# Reading a minibinder's interface, edit by edit

The target is an IPExxxVDY family protein from Spirosomataceae, possibly a single domain of it. Its binding site is built largely from loops and mixes acidic, aromatic and aliphatic side chains.

Target sequence: MILDYLPEINNFGEKLIRLYDFDSKQAMAFAKVLKKVVIEDLQVLDLSTLDFIEKKNCNLILRLSYEDEGIRTNNEETFYCDLTLDSFVKMLELIRPFCTKETRSHQHLYDIDTPIDFLFSPLGTWDMEF

Starting minibinder, 71 residues: MITKEEFKEKLRKMAEYYEGDPEFLERVIAIHIKFFEENGDFSEEKFLEKYKDDPEARKAGKMYSIFKLMQ

Computed backbone of the complex, before any changes:
């Protein structure tokens, strides 16, 4: 599972954080950690602590918040995903289909009106090499 | 240069790449077709500028931009 940041997906300043190139076992591993750490234990999840995630050019930290702020950054190196508990529960439900079968579809992990989207993309769904 | 029918086919392929509510995905297609019909062509820049104050249409435009990166 690879974590990366695309600073410009169009000429309108839109940006993307992705978790990509994963199989169903890695999707399950991520779902279990998200459920345990953020949803059950109400703790901060720093994705750099997960050995199945390769960080390409950024880090992402998941945090509980009173409001859905989405992904933000001050330095374009470390990103903070600040969401309500309900939104993290919804995120877990969006991940769940990827844990039980192979899929070639992409999933936005939240629907927050922010310049930075969060995309979940299985192995073999990106045809471009960087 | 792209025809309306070629653009519709590209939009259907885009919708197939996403997990989501079928009704939402149909609205994503519909707003792009509406823009094409009103302007006689499609430009990501013009689309996003027109809909910069419409959160759903902006998301639809971002989905198209991401889909182009997948090609």
């Amino acid at each position: 599972m690879i974590l990366d940041y695309l600073p410009e997906i169009n000429n309108f300043g839109e940006k993307l954080i992705r978790l990509y190139d994963f199989d169903s076992k890695q999707a399950m591993a991520f779902a279990k950690v998200l459920k345990k750490v953020v949803i059950e234990d109400l703790q901060v999840l720093d994705l750099s602590t997960l050995d199945f995630i390769e960080k390409k050019n950024c880090n992402l930290i998941l945090r509980l918040s009173y409001e859905d702020e989405g992904i933000r950054t001050n330095n374009e190196e470390t990103f903070y995903c600040d969401l309500t508990l309900d939104s993290f529960v919804k995120m877990l439900e969006l991940i769940r289909p990827f844990c039980t079968k192979e899929t070639r579809s992409h999933q936005h992990l939240y629907d927050i009106d922010t310049p930075i989207d969060f995309l979940f993309s299985p192995l073999g769904t990106w045809d471009m090499e960087f | 240069m792209i025809t309306k029918e070629e653009f519709k086919e590209k939009l259907r392929k885009m919708a197939e790449y996403y997990e989501g509510d079928p009704e939402f995905l149909e609205r994503v297609i519909a707003i792009h077709i509406k823009f094409f019909e009103e302007n006689g062509d499609f430009s990501e820049e013009k689309f996003l500028e027109k809909y910069k104050d419409d959160p759903e249409a902006r998301k639809a435009g971002k989905m198209y931009s991401i889909f182009k990166l997948m090609q």

All structures here are modelled, and binding effects are predicted from them rather than measured. Each mutant is made from, and compared with, the best design so far, called the incumbent.

## Mutant 1

Does p.Tyr17Phe/p.Ser65Tyr do anything to binding? Yes, it weakens predicted binding, so the starting design stays.

Binder Tyr17, in helix 1, rests against target His106, and their backbones share a hydrogen bond. Binder Ser65, in helix 4, hydrogen-bonds to target Asn10. The mutant cannot be placed reliably on the target, and neither edit alone can be blamed.

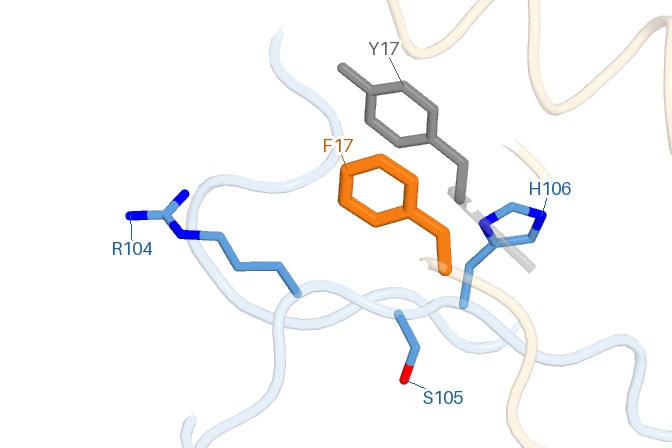
The p.Tyr17Phe edit, old side chain gray and new orange, with target Arg104, Ser105 and His106 in blue. These views use one predicted model apiece and draw its polar contacts as dashes; some don't hold up in repeat predictions, and the text doesn't count them.

## Mutant 2

In which direction does p.Tyr17Phe/p.Glu49Thr push binding? Upward, by prediction, and both edits enter the incumbent.

Binder Phe17 keeps both interactions with target His106, suggesting that the hydroxyl is dispensable. In binder helix 3, Thr49 only grazes target Phe12, where Glu49 packed. Binder Leu48 also loses target Asn10, and binder Met70 loses target Trp126. These contacts do not explain the gain.

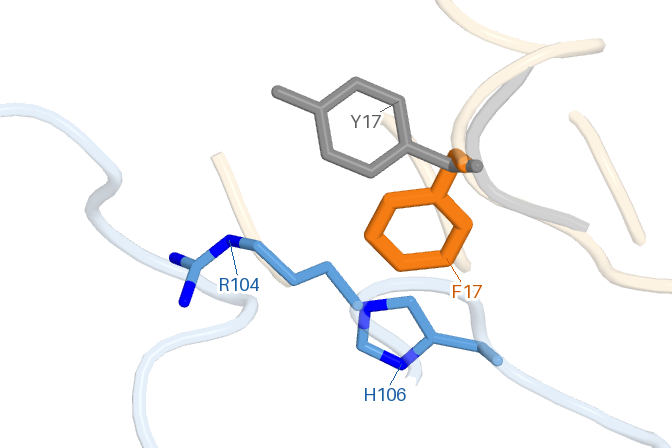
The p.Tyr17Phe edit with target Arg104 and His106.

## Mutant 3

Should you prioritize p.Ser65Tyr when choosing binders to make? No, predicted binding falls steeply, and the incumbent stands.

Binder Ser65 nestles against target Asn10 and hydrogen-bonds to it. With tyrosine, no dependable bound arrangement emerges. Both residues carry a hydroxyl, but the ring probably needs more room than this spot offers.

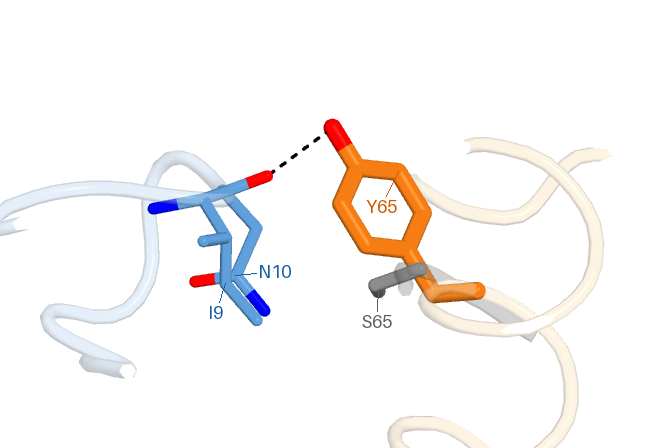
The p.Ser65Tyr edit with target Ile9 and Asn10.

## Mutant 4

A colleague asks your opinion: does p.Met14Phe/p.Ser65Tyr bind better or worse than the incumbent? Far worse, by prediction, so it is dropped.

Binder Met14, in helix 1, has no lasting target contact to lose, whereas Ser65 engages target Asn10. The mutant's placement is uncertain, as with tyrosine alone.

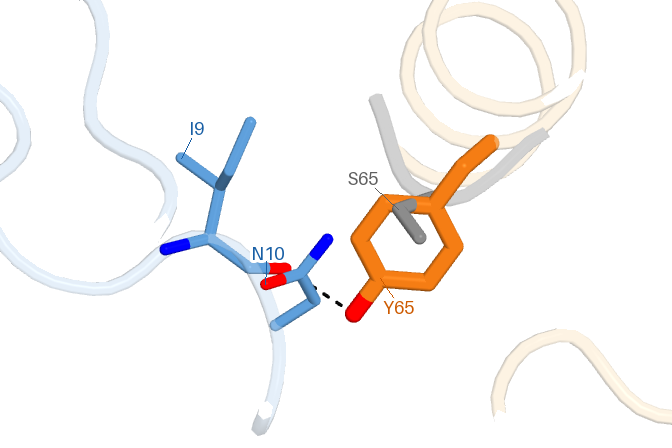
The p.Ser65Tyr edit beside target Ile9 and Asn10.

## Mutant 5

Does p.Met14Phe alone affect binding at all? Not really; it is predicted to be about neutral and is not kept.

Neither side chain steadily touches the target, although a few contacts shift elsewhere. This points to binder Tyr65 as the likely cause of the previous loss.

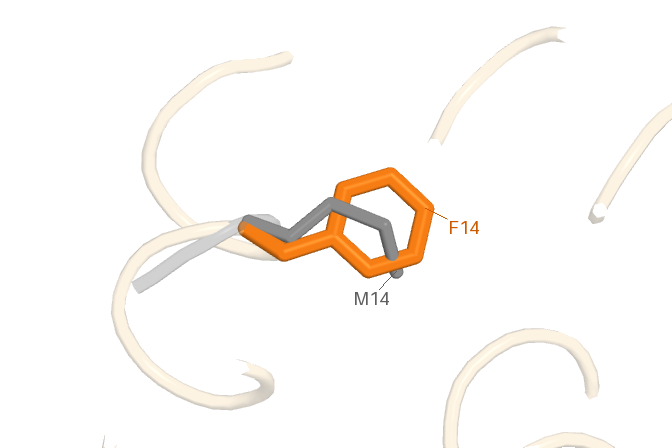
The p.Met14Phe edit, with no target residue near enough to draw.

## Mutant 6

Which way does p.Phe17His move binding? Downward in the prediction, so phenylalanine stays.

Binder Phe17 lies against target His106, but the histidine version finds no convincing fit. Histidine could make the same backbone hydrogen bond, so the position may prefer the larger, less polar ring of phenylalanine or tyrosine.

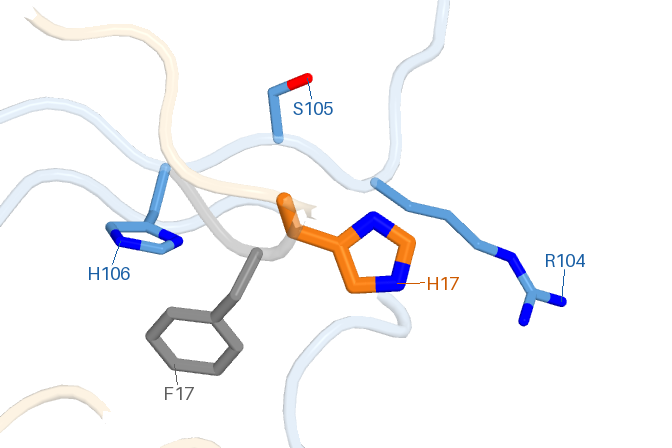
The p.Phe17His edit with target Arg104, Ser105 and His106.

## Mutant 7

Does p.Phe17Asp/p.Lys62Ile deserve priority? No, computed binding drops sharply, and neither edit is kept.

Binder Lys62, in helix 4, touches target Glu14, hydrogen-bonds to the backbone of Thr114 and forms a salt bridge with Asp117. Isoleucine can make neither polar interaction, while aspartate removes the ring beside target His106. The modelled complex is unreliable, and either edit could be responsible.

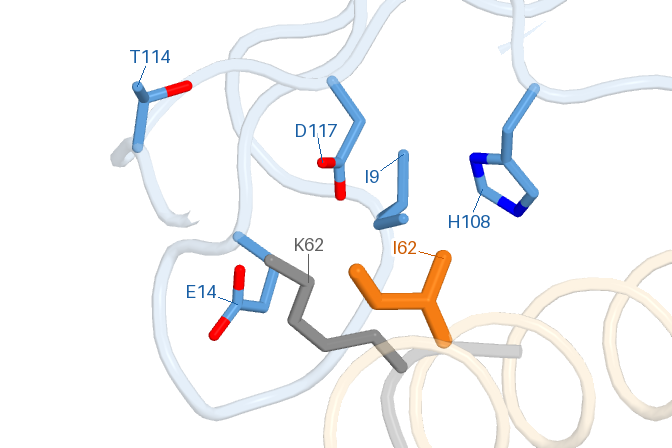
The p.Lys62Ile edit with target residues including Glu14, Thr114 and Asp117.

## Mutant 8

Colleagues disagree over whether p.Leu48Phe/p.Ile66Leu binds more poorly than the incumbent. Does it? Yes, predicted binding is weaker, and the pair is discarded.

Binder Phe48, in helix 3, meets target Phe12 as leucine did. In helix 4, binder Leu66 keeps target Leu16 but trades Ile9 for Leu119 and Trp126. Packing also appears elsewhere, so added contacts need not mean a better fit. The two edits' effects cannot be separated.

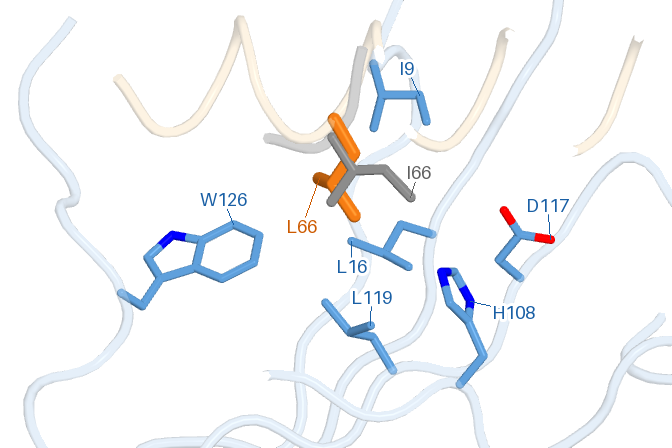
The p.Ile66Leu edit with target residues including Ile9, Leu16, Leu119 and Trp126.

## Mutant 9

Does p.Arg58Asp change binding? Yes, it greatly weakens predicted binding, and arginine stays.

Binder Arg58, in helix 4, forms a salt bridge with target Asp113. The mutant has no trustworthy placement, plausibly because reversing the charge turns attraction into repulsion.

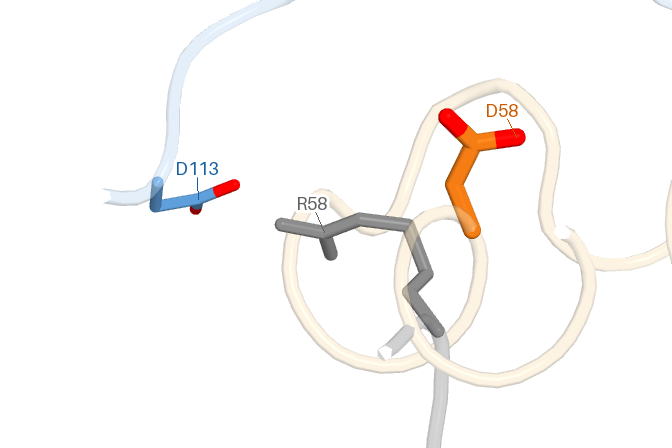
The p.Arg58Asp edit with target Asp113.

## Mutant 10

Where does p.Leu11Ile/p.Met70Asn take binding? Upward, as computed, and this mutant becomes the incumbent.

Binder position 11, in helix 1, makes no persistent target contact before or after. In helix 4, binder Met70 leaned on target Arg18, whereas Asn70 lies against target Trp126. That shift may help, but an indirect contribution from Ile11 remains possible.

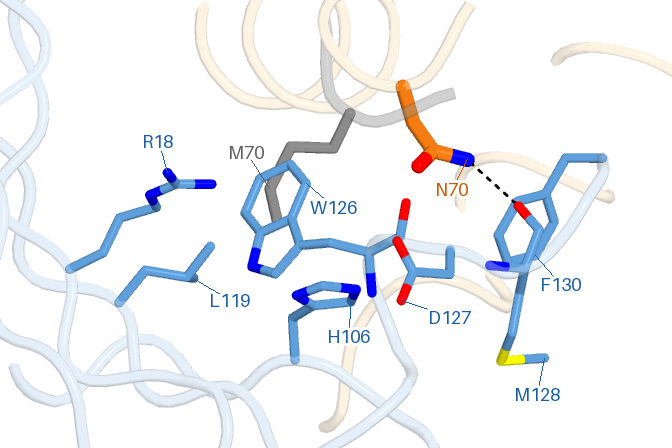
The p.Met70Asn edit with target residues including Arg18, His106 and Trp126.

## Mutant 11

Should you prioritize p.Ser65Tyr on this new incumbent? No, predicted binding falls heavily, and serine stays.

Binder Ser65 touches target Ile9 and Asn10, hydrogen-bonding to the latter. Tyr65 retains only Ile9, supporting the inference that the ring cannot reproduce serine's close polar fit. Binder Leu69 gains target Trp126, apparently without compensating.

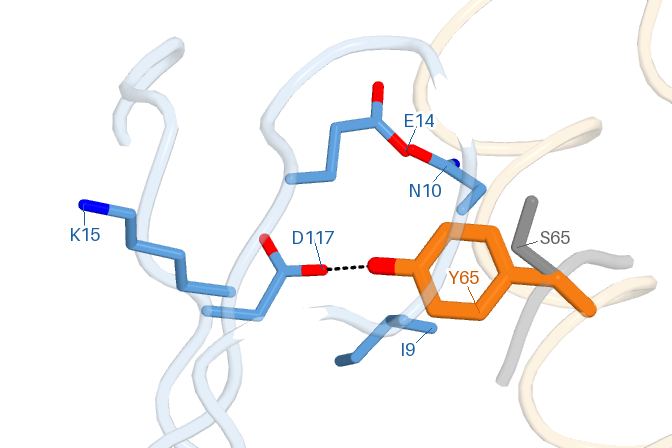
The p.Ser65Tyr edit with target residues including Ile9, Asn10 and Glu14.

## Mutant 12

What would you tell a colleague weighing p.Leu25Val/p.Ser65Tyr against the incumbent? It is expected to bind far more poorly and is set aside.

Binder Leu25, in helix 2, has no stable target contact, and the mutant cannot be positioned with confidence. Replacing binder Ser65, the partner of target Asn10, probably suffices to explain the loss.

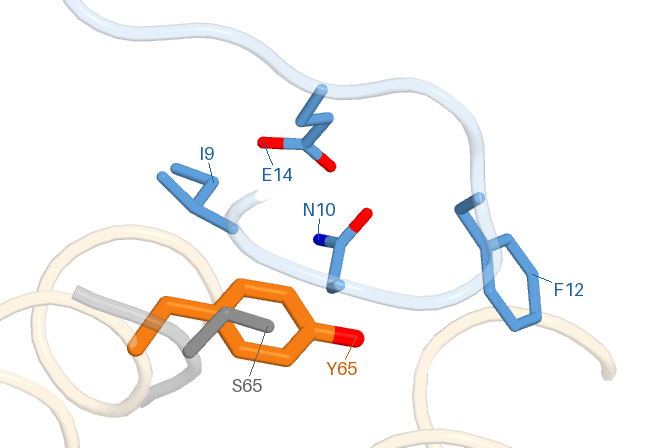
The p.Ser65Tyr edit with target Ile9, Asn10, Phe12 and Glu14.

## Mutant 13

Does p.Met63Ser make any difference to binding? Not really; predicted binding is comparable, and the incumbent remains.

Binder Met63, in helix 4, only brushes target His108, while Ser63 hydrogen-bonds to it. Binder Leu69 also picks up target Trp126. A new hydrogen bond may bring little when it replaces bonds to water.

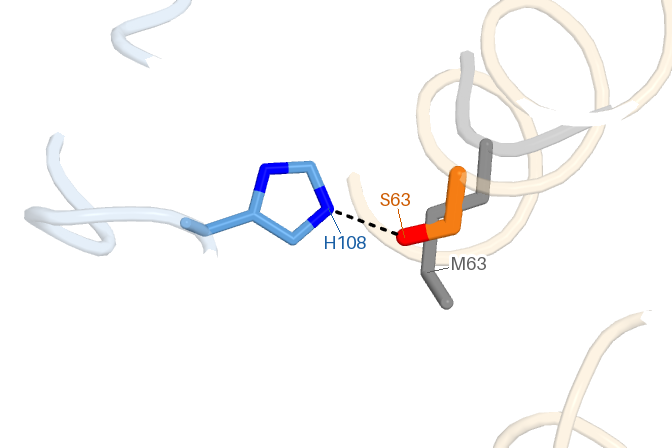
The p.Met63Ser edit with target His108.

## Mutant 14

In which direction does p.Glu19Arg push binding? Upward, the prediction says, and the edit is carried forward.

Binder Glu19, in a loop, touched target Phe98, Ser105 and Gln107 and hydrogen-bonded to Ser105. Arg19 instead lies against target Pro97 and Phe98, preserving the backbone bond to His106. Its long side chain may cover those rings better, and its positive charge may suit this acidic target.

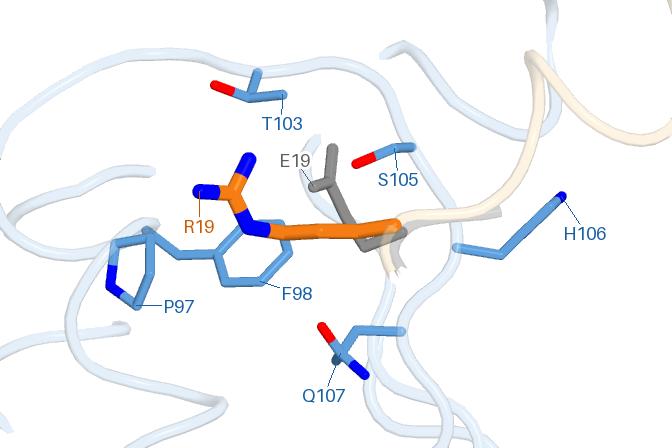
The p.Glu19Arg edit with target residues including Pro97, Phe98, Ser105 and His106.

## Mutant 15

Is p.Pro55Asn worth prioritizing? Yes, computed binding rises, and the edit joins the incumbent.

Binder Pro55, in helix 4, scarcely reaches target Asp113, whereas Asn55 settles against it. A polar amide plausibly makes a better neighbor for that carboxylate. Binder Lys10 also gains contact with target Phe130.

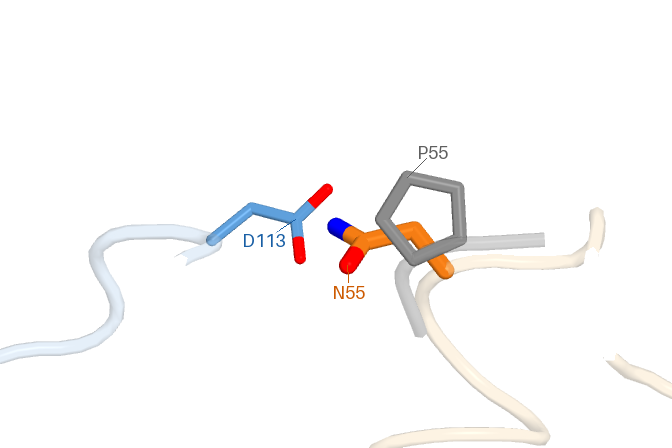
The p.Pro55Asn edit with target Asp113.

## Mutant 16

A colleague wonders: does p.Tyr18Leu bind more poorly or more strongly than the incumbent? Far more poorly, by prediction, so tyrosine stays.

Binder Tyr18, in a loop, spans target His106 and His108, but leucine reaches only His106. Elsewhere, binder Phe17 shifts from target Met128 to His106, binder Lys10 loses target Phe130, and binder Asn70 loses a hydrogen bond to target His106. The broad ring probably helps seat this whole region.

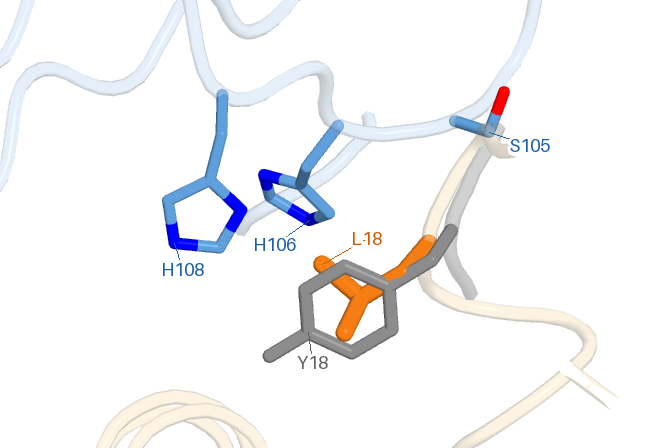
The p.Tyr18Leu edit with target Ser105, His106 and His108.

## What this target asks of a binder

The overall best is mutant 15, carrying p.Leu11Ile/p.Tyr17Phe/p.Glu19Arg/p.Glu49Thr/p.Pro55Asn/p.Met70Asn. It is predicted to bind far better than the starting design, with a confidently modelled interface.

Final sequence: MITKEEFKEKIRKMAEFYRGDPEFLERVIAIHIKFFEENGDFSEEKFLTKYKDDNEARKAGKMYSIFKLNQ

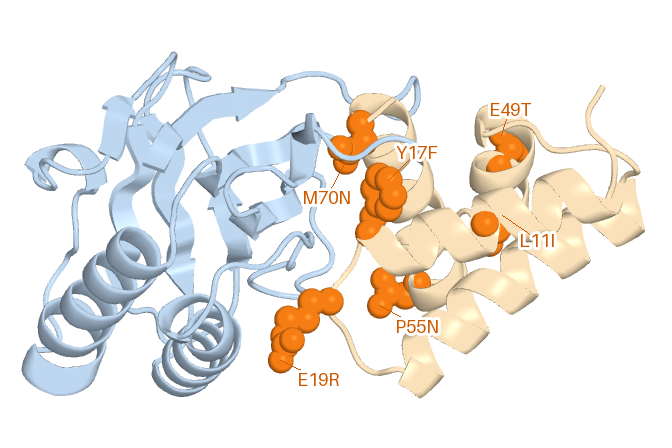
The final complex, target pale blue and binder pale orange, with side chains that differ from the start as orange spheres.

Around target His106, the predictions favor backbone hydrogen bonds from binder positions 17 and 19. The preferred side chains are a large aromatic such as phenylalanine at 17, tyrosine at 18 spanning target His106 and His108, and arginine at 19 against target Pro97 and Phe98.

Along binder helix 4, they favor Asn55 and positively charged Arg58 beside target Asp113, and small, polar Ser65 beside target Asn10. Binder Lys62 pairs with target Glu14 and Asp117, while binder Ile66 and Asn70 meet target Trp126, and binder Leu48 and Thr49 in helix 3 cover target Phe12. Preferences at these five positions are less certain, because each was changed only alongside another edit.

The predictions disfavor, on the binder, bulky tyrosine at 65, negative charge at 58, leucine at 18 and histidine at 17.